# Tuning a nanobody against a bacterial four helix bundle protein

The target is a bacterial four helix bundle protein: MGKVENPNGRNELEQRTLAFAVAVVRFVSLLPRNDVSSVLGRQLLRSATSVGANYREANRAESRDDFIHKTALAQKEAAETEYWLELCRQASVGSAAAIPALADESRQLLAILTTINRKAKGR

The starting nanobody, numbered sequentially along its chain, is: QWQLVESGGGLVQAGGSLRLSCTASGFTISNQHMGWYRQTAGNEREWVAFIIVEGSPKYADSVKGRFTISRDNAKNTVYLQMNSLKPEDTAVYYCAAYDSSKGKDSWGQGTPVTVSS

In silico complex, binder last:
């Protein structure tokens, strides 16, 4: 499979998605111990950590179609992460003040992954 | 207890610069998502800039390229360097961090900034 981006760009995005996952881990680790926070925290963690996991799998795809599929999964996880962050904000779960910054990063990762996916499709 | 104290506000002419400080006591800033909001008369507080843990700082679109957030962990202080100030930047600026012991954000008292044309 041909490269969609150079090796330095792939490594940088792998590190950036990892840093995002750590930021969400920190957000969730501070949530109070109650049923609502536990459920929302688990959902948020799963989606946020899956962005990088799927992107790293895309970088190991053995076909263009597999790469397109894996980057699409990463896109979906970034969008889902935005949803869980907004739900936390509206339900007063966790730091409402920190959520716009975390959501902005999720949107930027989504935009980057969307561009990568579009280029792999030839668009 | 957890306290956040803002300082550095004042009157400045358009095009000028100010540096705001937010000093934390009762907790260590190095493991916190924290940063700045601002509020104009008659409006809700709006996000300005935040440092996210392990990530790059994030900025509202209205301040990108003009404001820079940073921290000094040794002084337990977060800074907002505001350059190329505009009259619409006039607001009370608040520092925020999450107080996990209370399950809610902790806010400073605010530092007023006035940008004259």
């Amino acid at each position: 499979m041909g490269k969609v981006e150079n090796p330095n760009g792939r490594n940088e995005l792998e590190q950036r998605t990892l840093a995002f996952a750590v930021a969400v881990v920190r957000f969730v680790s501070l949530l109070p111990r109650n049923d609502v926070s536990s459920v929302l925290g688990r959902q948020l963690l799963r989606s946020a950590t899956s962005v990088g996991a799927n992107y790293r799998e895309a970088n190991r795809a053995e076909s263009r179609d597999d790469f397109i599929h894996k980057t699409a999964l990463a896109q979906k996880e970034a969008a889902e992460t935005e949803y869980w962050l907004e739900l936390c904000r509206q339900a007063s779960v966790g730091s409402a003040a920190a959520i716009p910054a975390l959501a902005d990063e999720s949107r930027q990762l989504l935009a980057i992954l969307t561009t990568i996916n579009r280029k792999a499709k030839g668009r | 207890q957890w306290q956040l104290v803002e300082s550095g506000g004042g009157l400045v002419q358009a095009g000028g610069s100010l540096r705001l400080s937010c000093t934390a006591s009762g907790f260590t800033i190095s493991n916190q998502h924290m940063g700045w909001y601002r509020q104009t008369a008659g409006n809700e507080r709006e996000w300005v800039a935040f440092i996210i843990v392990e990530g790059s700082p994030k900025y509202a679109d209205s301040v990108k390229g003009r404001f820079t957030i940073s921290r000094d962990n040794a002084k337990n202080t977060v800074y907002l360097q505001m350059n190329s100030l505009k009259p619409e930047d006039t607001a009370v600026y608040y520092c925020a961090a999450y107080d996990s012991s209370k399950g809610k954000d902790s806010w400073g008292q605010g530092t007023p900034v006035t940008v004259s044309s």

All structures and effects on binding here are computed predictions, not measurements.

## Design 1: N31->L and Y98->A

With N31->L and Y98->A in place, the binder is predicted to underperform the starting sequence, our first baseline. In CDR3, Y98 lies against target L30, G94 and S95, whereas alanine touches target A97 and A98. In CDR1, L31 gains a backbone hydrogen bond to target R26, but the pose shifts and binder H33 loses contacts. Removing the aromatic ring is a plausible cause.

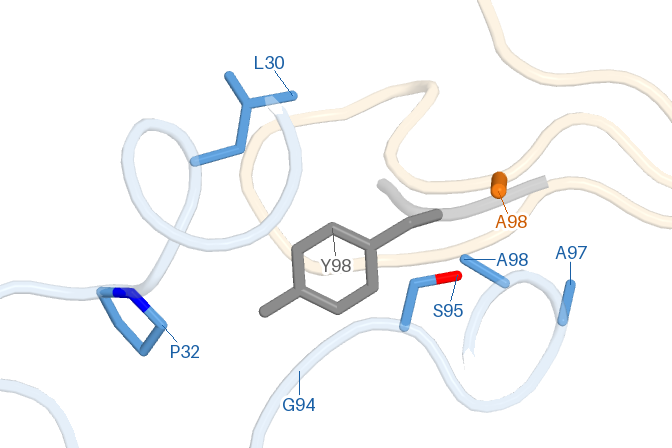
Y98->A near target L30, G94, S95, A97 and A98, with the old side chain gray, the new one orange and target residues blue. In every panel, a dashed line is a polar contact in that particular model; a bond that most other predictions lack is treated as absent in the text.

## Design 2: H33->Y and Y98->F

The H33->Y, Y98->F variant loses a great deal of predicted affinity. F98 keeps the tyrosine's contacts, which points suspicion at CDR1. There, Y33 retains histidine's hydrogen bond to the target A23 backbone and adds one to F27, yet binder V53 and E54 come away from target R26 and V22. The larger ring may be displacing CDR2.

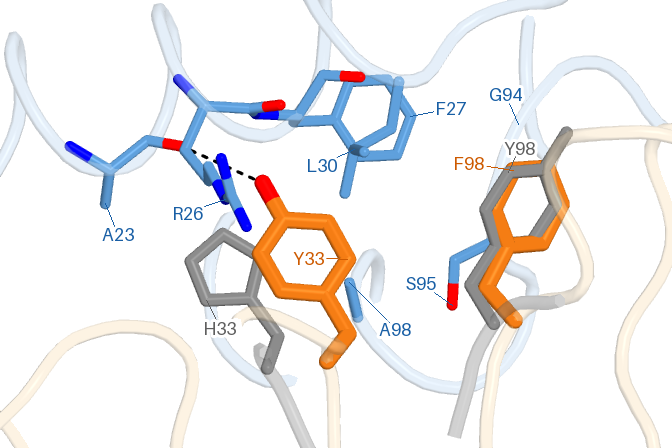
H33->Y and Y98->F with target A23, R26, F27, L30 and S95.

## Design 3: V53->E and E54->T

The binder bearing V53->E and E54->T performs far below the baseline in the prediction. In CDR2, E53 replaces valine's packing against target R26 with a salt bridge, while T54 gives up the contact with target V22. Binder H33 and I52 also leave target L102. The new charge pair apparently cannot repay the lost packing.

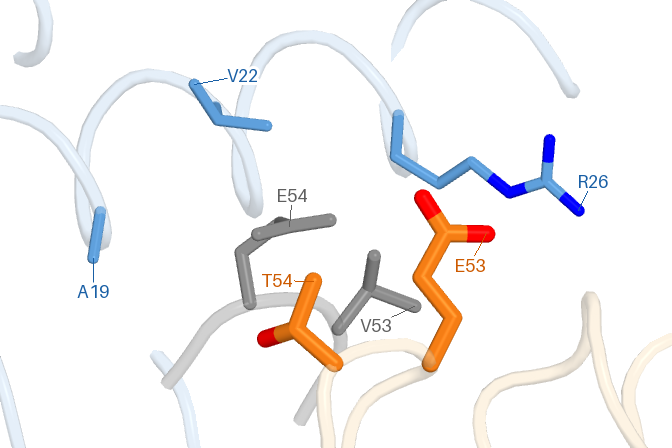
V53->E and E54->T beside target A19, V22 and R26.

## Design 4: H33->F and E54->A

Judged against the baseline, H33->F with E54->A weakens predicted binding. Phenylalanine reaches target R26 and L30, but it cannot make histidine's hydrogen bond to the target A23 backbone and no longer meets L102. Binder A54 only grazes target V22. Either change could be responsible.

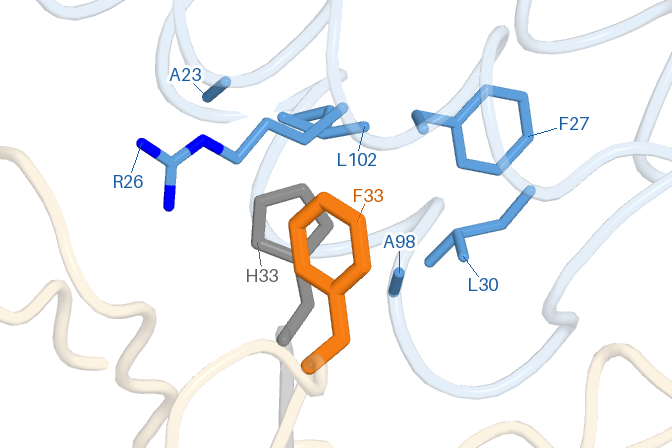
H33->F among target A23, R26, F27, L30, A98 and L102.

## Design 5: F50->M and V53->K

For F50->M with V53->K, predicted binding goes sharply downward. In the baseline, F50 covers target A97, A98 and A101, and V53 rests against target R26. The variant has no reliable placement, so its contacts cannot explain the result. Chemically, it trades a flat ring for a flexible chain and puts a positive charge near an arginine, and either could hurt.

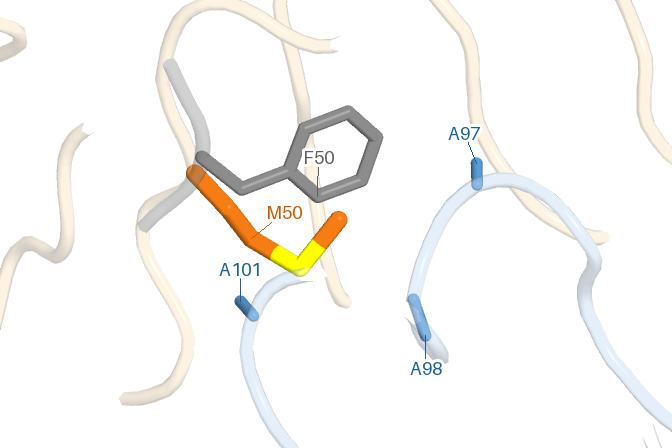
F50->M with target A97, A98 and A101.

## Design 6: F50->M and Y98->W

F50->M paired with Y98->W is a large predicted regression from the baseline. M50 loses target A97. W98 hydrogen bonds to target S95 and reaches target A98 but leaves G94, while binder H33 loses its hold on target A98 and L102. A new salt bridge from binder E54 to target R26 does not rescue what looks like a poorer fit.

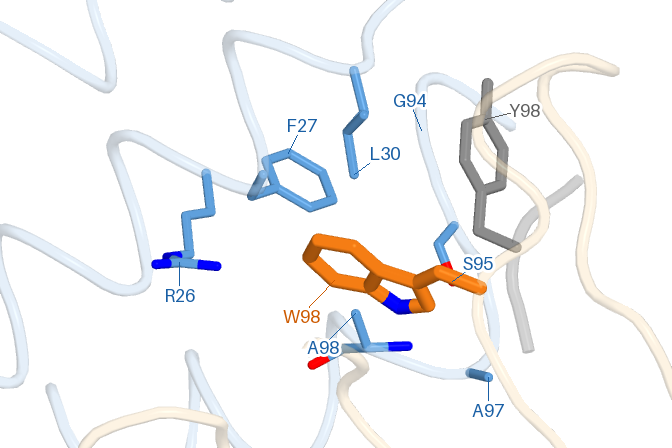
Y98->W near target L30, G94, S95 and A98.

## Design 7: N31->L and S100->R

With N31->L and S100->R in place, the binder is predicted to fall far short of the baseline. Originally N31 has no consistent partner, and S100 in CDR3 sits against target L30. Arginine may be too bulky there, but the modelled complex is too uncertain to tell.

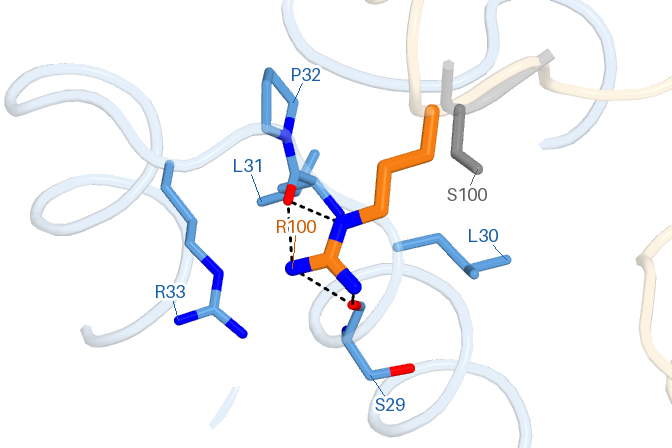
S100->R beside target residues S29 through R33.

## Design 8: F50->I and Y98->Q

The F50->I, Y98->Q variant suffers a large loss of computed affinity. I50 meets target P100 and A101, abandoning A97 and A98, and binder Q98 keeps target L30 and S95 but not G94. Binder H33 and I52 lose target L102 as well. The original rings probably fill space over the target's small residues better than these replacements.

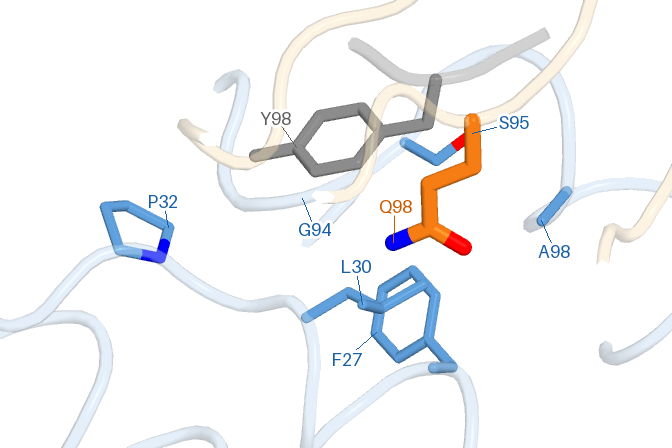
Y98->Q near target L30, P32, G94 and S95.

## Design 9: H33->L and D105->L

The binder bearing H33->L and D105->L is expected to underperform the baseline by a wide margin. In CDR3, D105 hydrogen bonds to target S95 and to the backbone of target A96 and A97, where a helix begins. Aspartate suits the exposed NH groups at a helix start. Leucine can replace neither these bonds nor that of binder H33, and no dependable pose emerges.

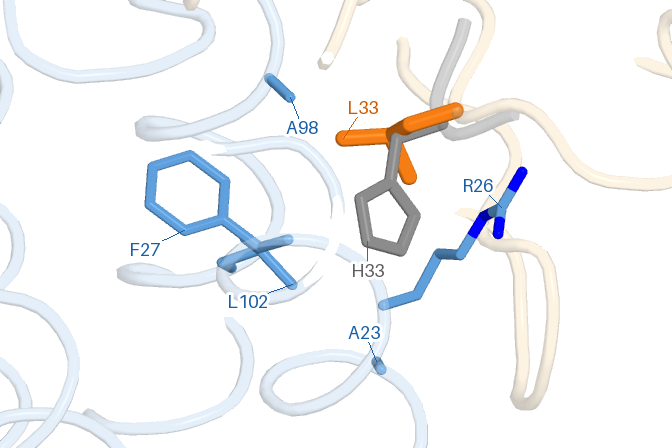
H33->L laid onto the baseline pose, near target A23, F27, A98 and L102.

## Design 10: H33->W and D105->G

Relative to the baseline, H33->W with D105->G greatly diminishes predicted binding. The binding geometry is uncertain, so only the old contacts offer clues. Tryptophan may crowd histidine's space between target A23, F27 and A98, and glycine removes the side chain that bonds to target S95 and the helix start.

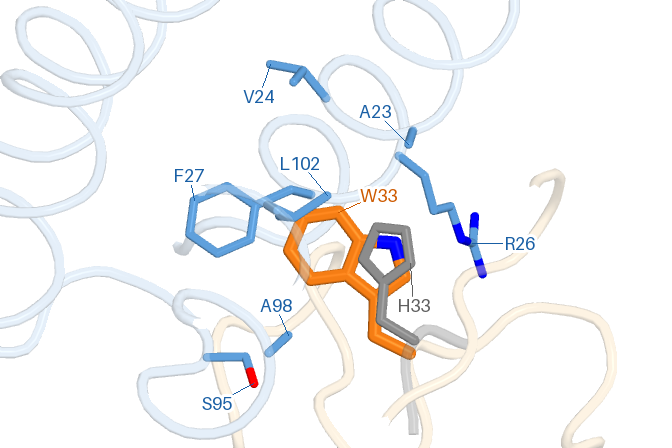
H33->W overlaid on the baseline pose, with target A23, R26, F27, A98 and L102.

## Design 11: A96->F and D105->F

Changing the binder by A96->F and D105->F sends predicted binding steeply down. Binder A96 just brushes target A97, which binder D105 also contacts. The variant cannot be placed with confidence, but two large rings there could cause crowding, on top of losing the aspartate's hydrogen bonds.

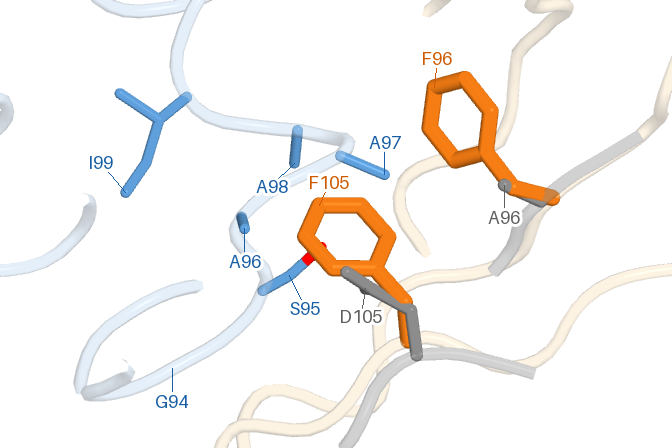
Binder D105->F and A96->F laid onto the baseline pose, beside target G94 through I99.

## Design 12: V53->T and K104->Q

V53->T with K104->Q is a predicted step back from the baseline. T53 makes only glancing contact with target R26, where valine packed, and binder H33 and I52 lose target L102. Binder position 104 has no lasting target contact before or after. Looser packing may explain the drop, though an indirect effect of Q104 is also possible.

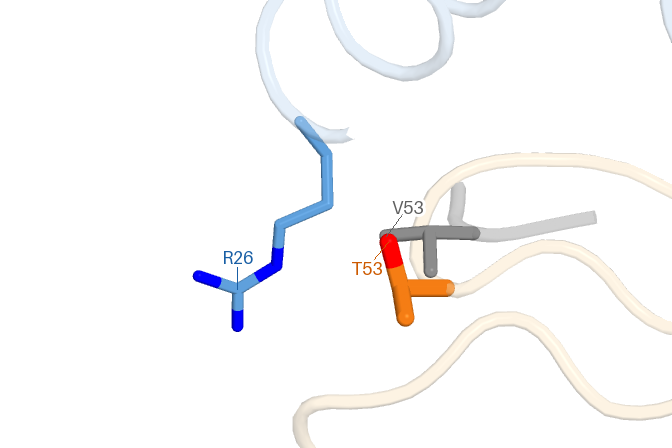
V53->T next to target R26.

## Design 13: S56->F and G103->R

With S56->F and G103->R in place, the binder is predicted to outperform the baseline. Neither original residue engages the target consistently. Now F56 in CDR2 lies against target A19, F20, A23 and E105, spanning two helices, and R103 in CDR3 reaches target P32 in a loop.

Covering more of this largely nonpolar surface is the likely benefit, though the credit cannot be divided between the changes. Binder H33 moves its contacts from target A23 and L102 to R26 and L30, so its original hydrogen bond appears dispensable. Both changes are kept, and this design replaces the starting sequence as the baseline.

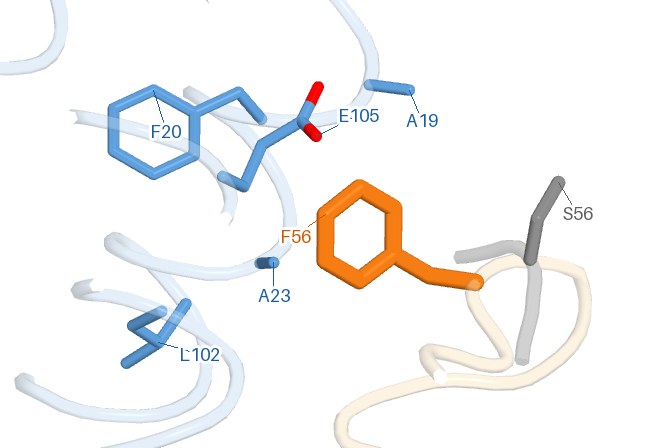
S56->F with target A19, F20, A23, L102 and E105, the old binder laid onto the new pose.

## Design 14: V53->T and G55->E

The V53->T, G55->E variant gains predicted affinity over the new baseline. T53 contacts target V22 and R26, where valine met A23 and R26, and binder E55 only skims target A19. Binder Q32 and I52 both gain backbone hydrogen bonds with target R26, and Q32 also settles against target L30.

The benefit may come from how the loops sit around that arginine. Since V53->T was also part of a loss in design 12, its value seems to depend on context, or else E55 drives the gain. Both changes carry forward into the baseline.

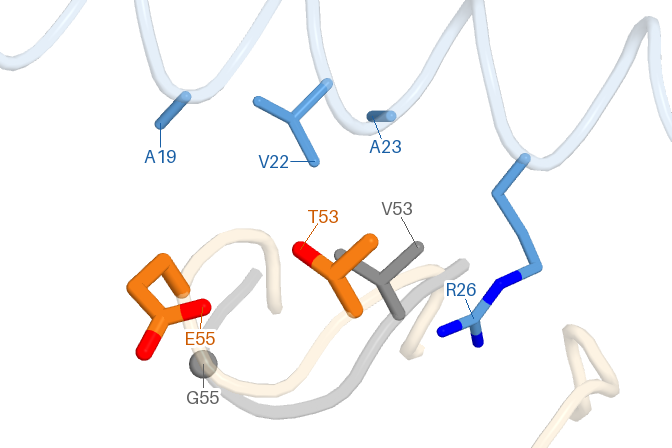
V53->T and G55->E with target A19, V22, A23 and R26.

## Design 15: H33->F and I52->L

The binder bearing H33->F and I52->L trails this baseline in the prediction. F33 adds target R26 to histidine's contacts, and L52 keeps its backbone bond to that arginine while trading packing there for target A101. Binder Q32, however, loses both target R26 and L30, which may outweigh the gains.

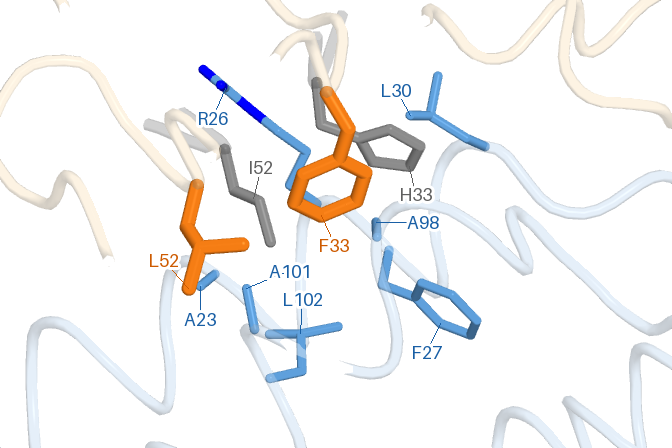
H33->F and I52->L among target A23, R26, F27, L30, A101 and L102.

## Design 16: D99->V and S100->E

Compared with the baseline, D99->V with S100->E reduces modelled binding. Position 99 has no stable target contact either way, while E100 packs against target L30, which serine only grazed. Binder N31 gains a hydrogen bond to target R26, but binder Q32 again loses its contacts. These CDR3 changes may be unsettling CDR1.

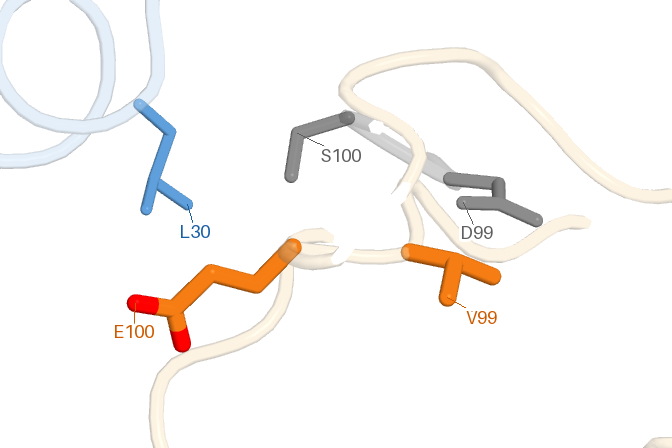
S100->E and D99->V with target L30, the old binder laid onto the new pose.

## Design 17: H33->F and K58->R

For H33->F with K58->R, predicted binding moves downward. In CDR2, R58 keeps lysine's salt bridge to target E105 and adds one to target D104, still close to the positive target R16. F33 swaps target L30 for R26, and the backbone bonds from binder Q32 and I52 to that arginine disappear. F33 is the likelier culprit given its earlier showings, though it is never tested alone.

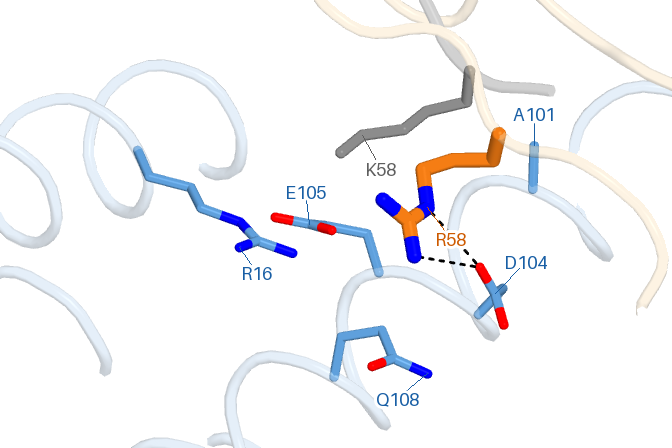
K58->R near target R16, A101, D104, E105 and Q108.

## Design 18: I52->E and D105->L

I52->E with D105->L is a major predicted setback from the baseline. I52 normally nestles against target A23, R26 and L102. No trustworthy pose is available for the variant, but a charge in that partly hydrophobic spot could be costly, as could losing the aspartate's bonds at the target's helix start.

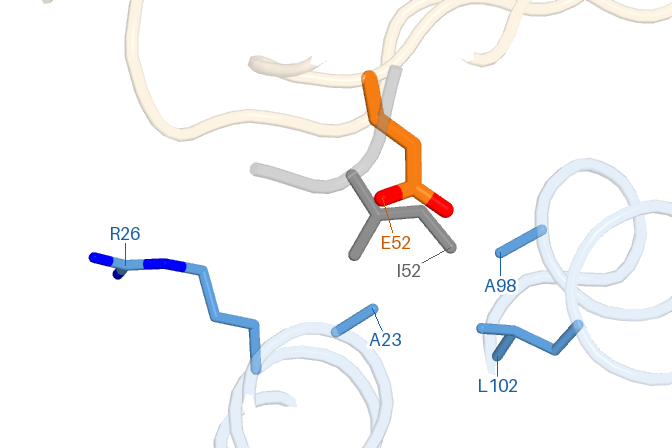
I52->E among target A23, R26, A98 and L102.

## Design 19: Q32->I and D105->L

With Q32->I and D105->L in place, the binder is predicted to do far worse than the baseline. Q32 contacts target L30 and makes a backbone bond to R26, roles that isoleucine could in principle fill. Leucine cannot reproduce D105's hydrogen bonds to target S95, A96 and A97. That makes it the stronger suspect, although the variant's pose is too uncertain to check.

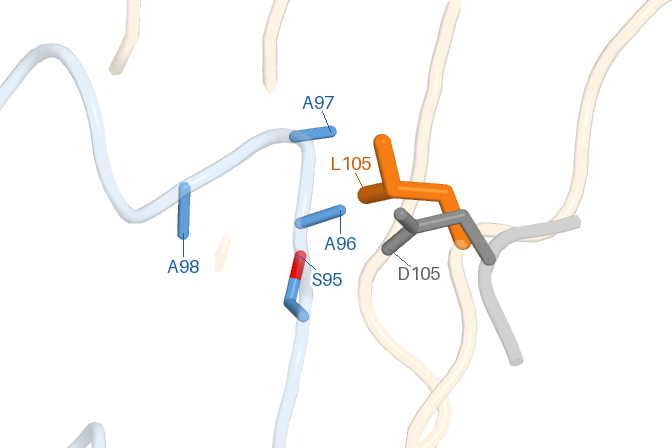
D105->L laid onto the baseline pose, beside target S95, A96, A97 and A98.

## What this target wants from a binder

The best overall is design 14, which carries V53->T, G55->E, S56->F and G103->R and is predicted to bind far better than the start, with a confidently modelled interface: QWQLVESGGGLVQAGGSLRLSCTASGFTISNQHMGWYRQTAGNEREWVAFIITEEFPKYADSVKGRFTISRDNAKNTVYLQMNSLKPEDTAVYYCAAYDSSKRKDSWGQGTPVTVSS

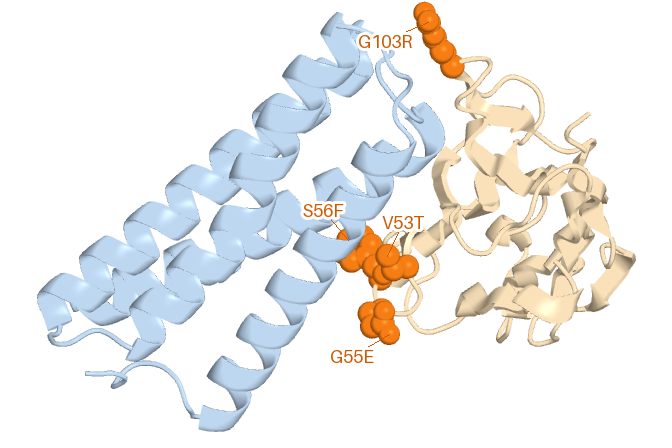
The final complex, with the target pale blue, the binder pale orange and the side chains that differ from the start as orange spheres.

The predictions favor keeping the central contacts and extending the edges. Because the changes come in pairs, each preference below is an inference.

At the target's S95 to A97 helix start, they favor a small hydrogen bond acceptor, binder D105. Every design replacing it loses a reliable pose. The target's alanine-rich surface from A97 to A101 suits the binder's aromatic Y37, W47, F50 and W107, while binder Y98 covers target L30, P32, G94 and S95. The compact ring of binder H33 fits against target F27, L30 and A98, and every design that replaces it fares worse.

In CDR2, the predictions favor hydrophobic I52 and aromatic F56 over target A23 and L102, a small branched residue at 53, and positive K58 opposite target E105. They also favor loops that let binder Q32 and I52 make backbone hydrogen bonds with target R26, and a long side chain such as R103 reaching target P32.

Avoid removing the binder's D105 carboxylate, swapping its rings at 33, 50 and 98, or placing charges at 52, 53 and 100. Be wary, too, of an extra salt bridge that comes at the expense of existing packing or backbone bonds, because the predictions here do not favor that trade.